# Mutating a minibinder against a Methanosarcina GCN5 family acetyltransferase

The target, a GCN5 family acetyltransferase from Methanosarcina: MIRDAIGAFLIRNWKQTEKESVMSIEDVMLPEVFRIQEEGFENQGQNELIKYSKKLRKIFYVIKSQDQVVGYSTYYIRLIPSLKGFKKISVICSISVDKSFRRNGFGEKLLKESIQEMKLNKVSSILLYVSVNNTSAVKLYEKLGFRIIKETKNICGDKRCYEMELNLI

The starting minibinder, 73 residues long: MIIKFPSKEDYIKALKIYLKENEEDRDEIIEMLEADDENGSLSPEARQMLTMHKRFLEEQIRAFREVLRELEQ

A model of the two together, with the target as the first chain:
């Protein structure tokens, strides 16, 4: 997909922050990431994860516990044009935690550590889409400072989704 | 935080490059949706995701075109 080439260009000078247990994806980690993805939905997303691991590796985050992959998140960068230039934002494409490790704070840690890195790289805001019915995820995002911007009908199957935004300034 | 360019001309050039990339991505999705219309190649979930992505790209394309129009007047 041509967007993958633009995405790689937009992060060519990406600076990585020092992190505790979050790191960028490595090829050896992909089988564990695929297992976590399959727990959450159909295999339709493996091709996207492979593309992200190759083209957007620096913003494909993995979190480990005791040398085991327990979660991951993927982002892409979007440019918003204006008369004065581009505003850079990121979008969370996916975030998932191994079913056996949920409610141990790994999702929050993934987000906190990646948000710090987004700030360093002059990302103006982070967007995400979440089902209105995913109450635990919505609460987590609100705890981290995301605000609901609008509701949309189409993104999460037949279910309504919130568009949420975190301003990074 | 605005990414700025050395000149208006450099910015217009960048806008045209990104507009073209968005248009090509949108067209690729259209081809996938048309193939699904003919032979059912996509799951309902995949089709819905691609349809939403197409709408997002259409919004992006319009935004780039509007800025280009104003800058080139």

The starting site centred on target residues R78 to F86, two stretches of strand joined by a short turn. The binder met them with its N-terminal loop and both helices. Helix 1 also reached the target's N-terminus, and helix 2 reached a target loop around I155. All structures and binding outcomes here were computed, and none was measured.

Mutant 1. S43M+L71I, applied to the starting design, yielded a looser predicted binder. Binder S43, in a loop, had grazed target Q44, and methionine there found no lasting partner. L71, near the end of helix 2, had rested against target L83, which isoleucine only brushed. Branching closer to the backbone may have spoiled that hydrophobic fit, though either mutation could have caused the loss.

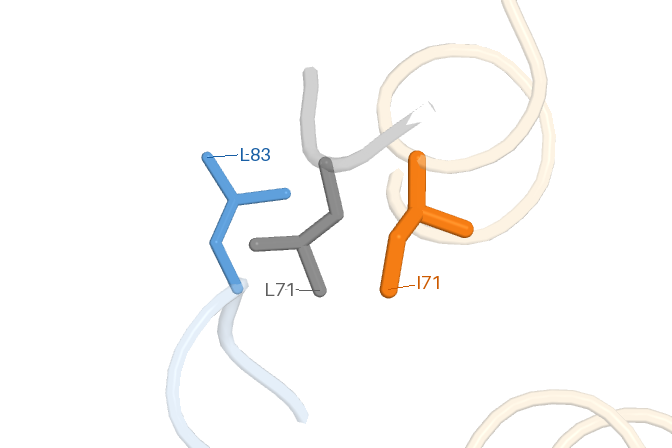
L71I is shown beside target L83, with the old side chain gray, the new one orange and the target blue. In every panel, a dashed line is a polar contact in that particular model; the text follows the consensus of the predictions, so the two can differ.

Mutant 2. The predicted affinity of L15M+L71W trailed that of the starting design by a wide margin. Binder L15, in helix 1, had lain against target F86, and binder L71 against target L83. The mutant could not be placed reliably, so its contacts were unknown. Flexible methionine or bulky tryptophan may have fitted poorly where a leucine had sat.

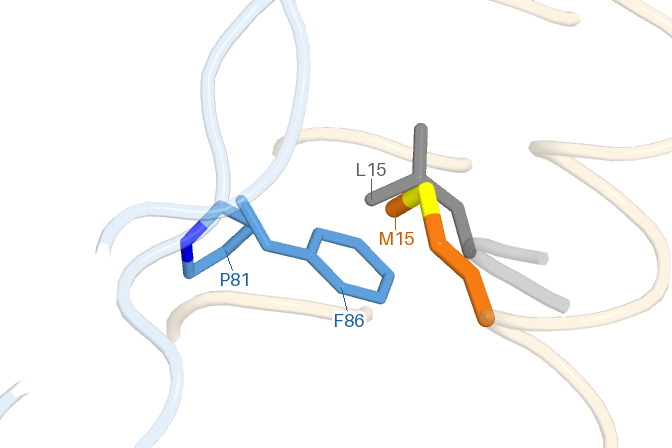
L15M is shown with target P81 and F86.

Mutant 3. The binder was changed by Y11S+Y18L+E70W, and predicted binding was severely impaired. In helix 1, Y11 had hydrogen-bonded to the backbone of target S82 and G85 while leaning on F86, and binder Y18 had touched target I6, L79 and F86. E70, in helix 2, had met target L83. No dependable complex emerged. Removing two aromatic rings from around target F86 was a plausible cause, although E70W could have contributed.

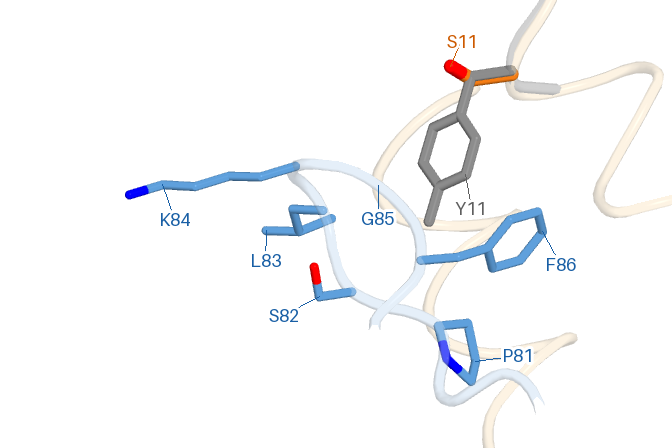
Y11S is shown with target P81 through F86, the mutant overlaid on the earlier design's pose.

Mutant 4. Next came F64N, and modelled affinity worsened sharply. Binder F64, in helix 2, had nestled against target P81 and F86, and with asparagine the binding arrangement became uncertain. This single mutation showed that the position mattered, probably because a small polar amide cannot cover proline and phenylalanine rings as an aromatic side chain can.

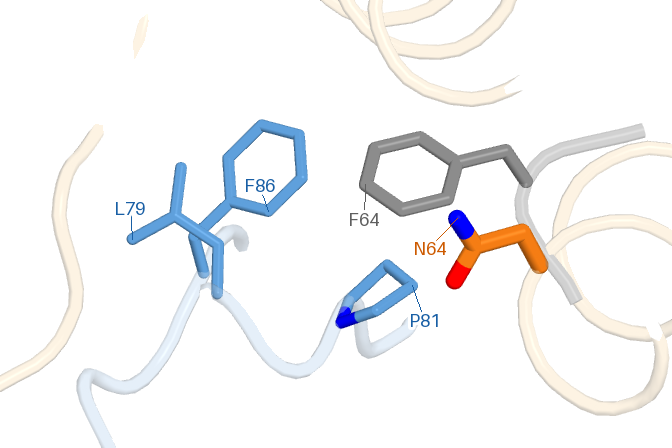
F64N is shown with target L79, P81 and F86.

Mutant 5. I3Y+Y18E+D25Y gave a binder predicted to be looser than the starting design. In the N-terminal loop, I3 had lain against target F86 and shared a backbone hydrogen bond with it. In helix 1, D25 had touched target R3, and Y18 had covered the target's nonpolar I6, L79 and F86. The new contacts could not be established. Putting a charge on that patch seemed a likely cost, but it was not tested alone.

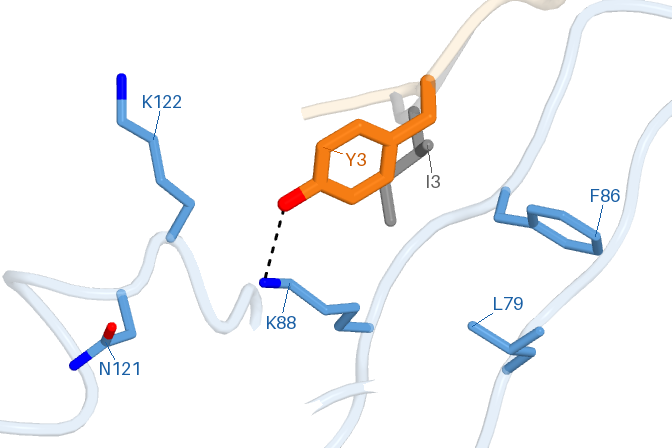
I3Y is shown with target L79, F86, K88, N121 and K122.

Mutant 6. The computed affinity of I17F+Q48M exceeded that of the starting design. Binder position 17, in helix 1, had no persistent target contact before or after. Q48, in helix 2, had touched target N154 and hydrogen-bonded to the G157 backbone, whereas methionine only skimmed C156 and G157. These local contacts did not explain the gain. Elsewhere, binder E21 gained a salt bridge to target R3 and binder E28 a hydrogen bond to its backbone, although binder D25 approached the like charge of target D4. Both mutations were carried forward.

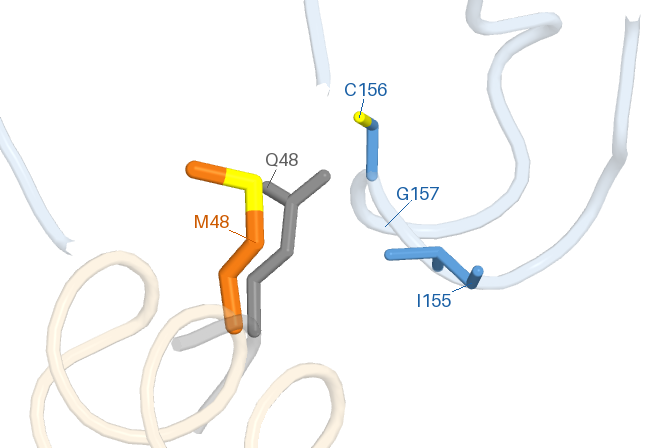
Q48M is shown with target I155, C156 and G157, the earlier binder overlaid on the mutant's pose.

Mutant 7. Changing the binder by E24Y+M52F had little net effect on predicted binding. In helix 1, position 24 traded a salt bridge with target R3 for simple packing. In helix 2, phenylalanine kept methionine's contact with target I155 and added Y129. Other contacts disappeared, including a hydrogen bond from binder H53 to target R78. Gains and losses may have cancelled, and neither mutation was kept.

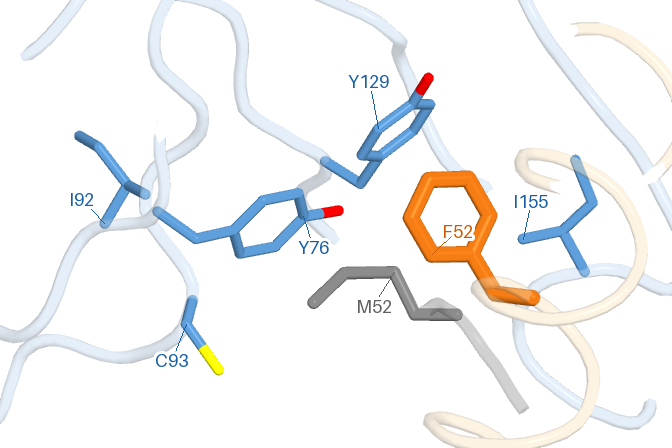
M52F is shown with target Y76, I92, C93, Y129 and I155.

Mutant 8. With Y11S+E24R, expected affinity fell far below that of the best design so far. No trustworthy placement was found. Serine was probably too short to reproduce binder Y11's hydrogen bonds to target S82 and G85, and arginine replaced a salt bridge to target R3 with possible repulsion. Y11S had now appeared in two large losses, which cast suspicion on it without isolating it.

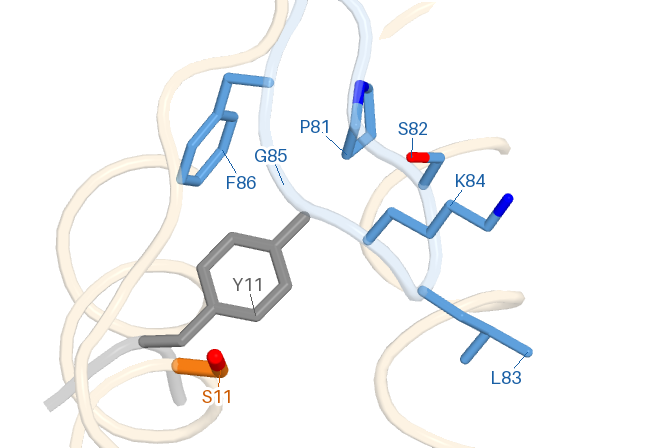
Y11S is shown beside the target segment from P81 to F86.

Mutant 9. I3S+F5Y+S43T yielded a binder predicted to be roughly equivalent to the best design so far. At binder position 3, serine lost the packing against target F86 but kept the backbone hydrogen bond, which needs no particular side chain. Binder Y5 met F86 as phenylalanine had, while binder T43 lost the faint contact with target Q44. Binder Y11 also stopped packing against target S82. These loop mutations were tolerated together but were not retained.

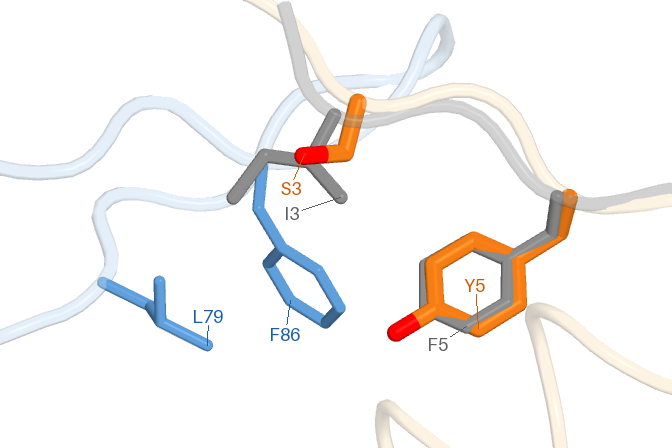
I3S and F5Y are shown with target L79 and F86.

Mutant 10. The modelled affinity of L42A+M49A+V67E lagged far behind that of the best design so far. Binder loop residue L42 had made no regular target contact, and M49 in helix 2 had only grazed target E48. Farther along that helix, V67 had sat against target P81, S82 and L83. The mutant had no reliable pose. A carboxylate on that largely nonpolar surface was the chief suspect, though the alanines could also have mattered.

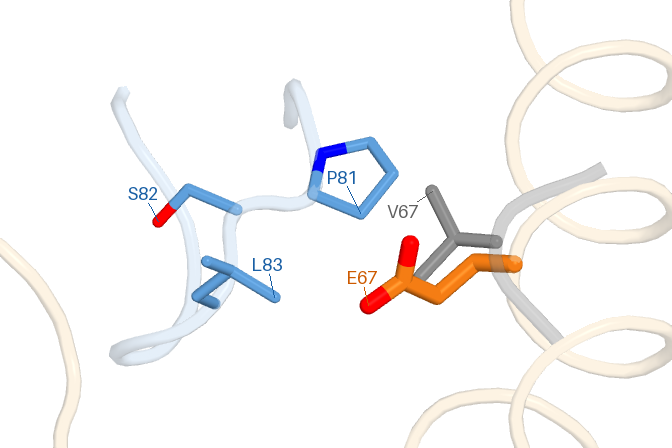
V67E is shown with target P81, S82 and L83.

Mutant 11. The binder was changed by V67W alone, and a large impairment of predicted binding followed. Valine had fitted against target P81, S82 and L83, but tryptophan left the complex without a convincing arrangement. Hydrophobic character was evidently not enough. Read alongside the mutant containing V67E, this suggested that the position needed a side chain both compact and nonpolar.

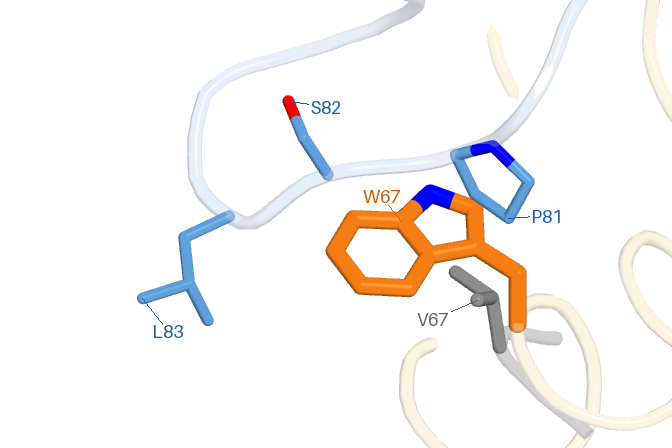
V67W is shown with target P81, S82 and L83.

Mutant 12. Next was E28Q, and computed affinity was about maintained. In helix 1, glutamate had touched target I2 and R3 and hydrogen-bonded to the R3 backbone. Glutamine kept only the packing against R3. Neither the charge nor that hydrogen bond seemed to contribute much in this pose, and the binder retained E28.

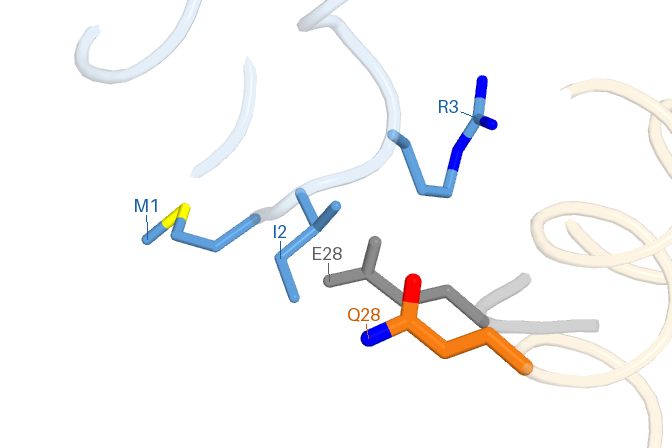
E28Q is shown with target M1, I2 and R3.

Mutant 13. E24Q produced a binder predicted to be on a par with the best design so far. The salt bridge to target R3 became a hydrogen bond, and binder E45 picked up a contact with target F41. As in the mutant containing E24Y, the negative charge appeared dispensable, perhaps because water competes well for surface charges. The mutation was not adopted.

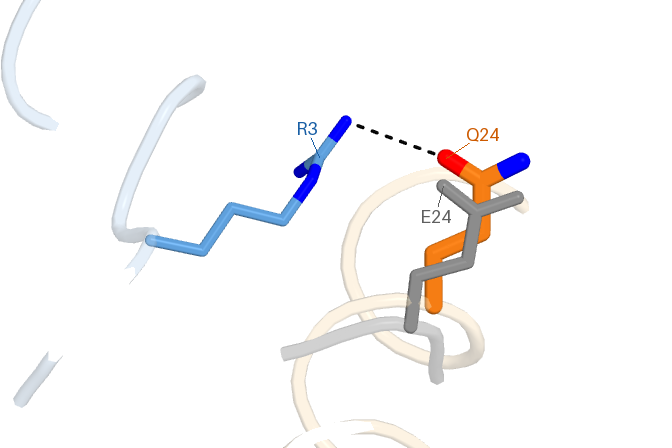
E24Q is shown with target R3.

Mutant 14. The predicted affinity of Y18F surpassed that of the best design so far. The helix 1 ring touched target I6, L79 and F86 both before and after, while binder Q60 lost its hydrogen bond to the target L79 backbone. The contacts alone therefore did not explain the gain. One inference was that the nonpolar patch preferred a ring without a hydroxyl, which is costly to strip of water. Y18F was carried forward.

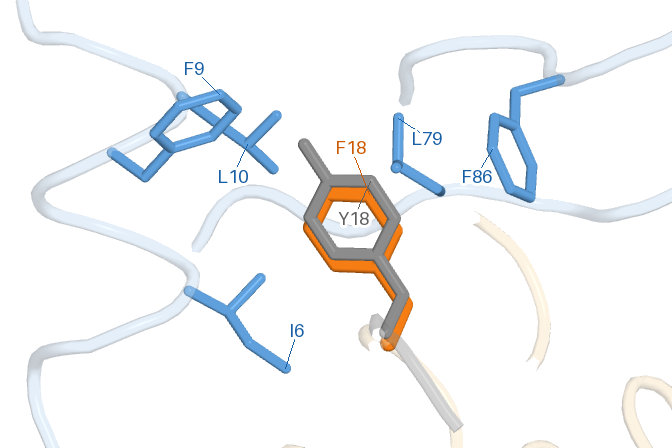
Y18F is shown with target I6, F9, L10, L79 and F86.

Mutant 15. Introducing A63Y impaired modelled binding. Alanine in helix 2 had rested on target P81, and tyrosine did the same without finding another partner. Elsewhere, binder D25 lost its packing against target R3. The larger ring may have kept the helix from sitting as closely, and alanine stayed.

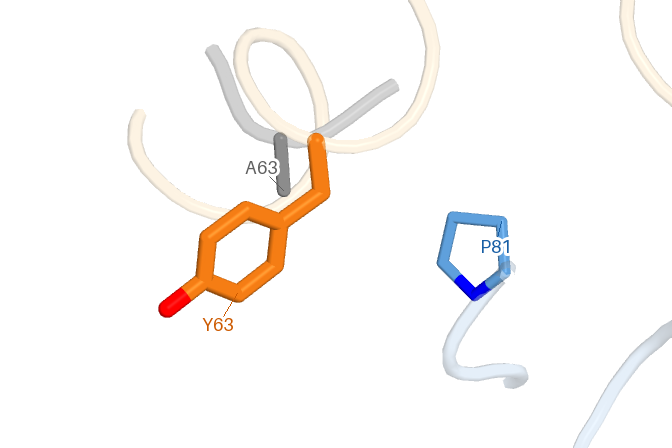
A63Y is shown with target P81.

Mutant 16. With E45N+F56H+Q60D, all in helix 2, predicted affinity improved. Position 45 held no stable target contact in either form. Binder F56 had lain against target Y76, R78, V91 and Y129, and histidine kept most of that packing while hydrogen-bonding to both tyrosines. Binder Q60 had only brushed target L79 and I80, whereas aspartate formed a salt bridge with R78. The pose shifted too, bringing binder I3 against target K88 and moving binder E21's salt bridge from target R3 to R57. Matching the polar groups on the target's strands probably helped, but no single mutation could take the credit. All three were kept.

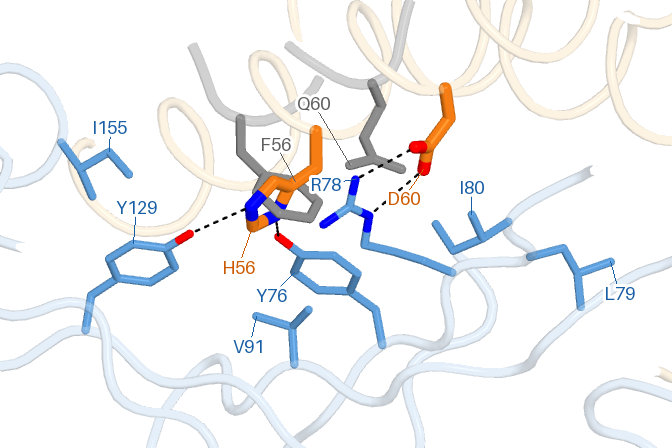
F56H and Q60D are shown with target Y76, R78, L79, I80, V91, Y129 and I155.

Mutant 17. M49N, applied to that design, yielded a tighter predicted binder. In helix 2, asparagine preserved methionine's contact with target C93 and added a hydrogen bond to target E48. A short amide plausibly suited the neighbouring carboxylate better than a nonpolar chain did. Helix 1 contacts also rearranged: binder E28 gained a salt bridge with target K51, binder I29 settled against the same lysine, and binder E21 left target R57 for I6. The mutation was kept.

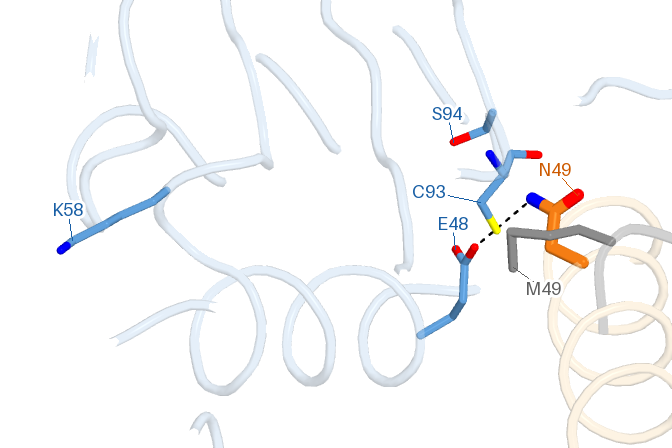
M49N is shown with target E48, K58, C93 and S94.

The best design overall carried I17F+Y18F+E45N+Q48M+M49N+F56H+Q60D. It had a confidently modelled interface and was predicted to bind far better than the start.

Its sequence: MIIKFPSKEDYIKALKFFLKENEEDRDEIIEMLEADDENGSLSPNARMNLTMHKRHLEEDIRAFREVLRELEQ

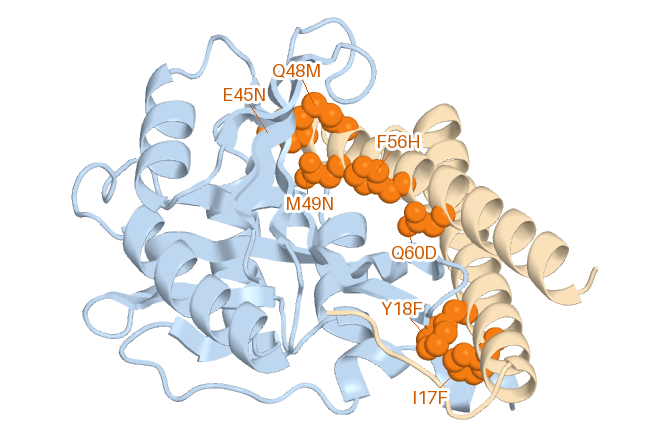
The final complex is shown with the target pale blue, the binder pale orange and the side chains that differ from the start as orange spheres.

For this target, the predictions favored a close nonpolar fit around L79, P81, L83 and F86. On the binder, that meant phenylalanine at 18 and 64 and small side chains at 63 and 67, each supported by a single mutation. Keeping Y11, with its hydrogen bonds to the target backbone, and the leucines at 15 and 71 also looked prudent, although that evidence came from combined mutations.

Along the rest of helix 2, the predictions favored polar side chains with specific partners. These were an amide at binder 49 for target E48 and, tested only within one combined mutant, histidine at 56 for target Y76 and Y129 and aspartate at 60 for target R78. Binder positions 3, 5, 24 and 28 tolerated some substitutions when tested. The predictions argued against bulky rings at 63 or 67 and a small polar residue at 64, and less directly against shortening Y11 or placing a negative charge at 18 or 67.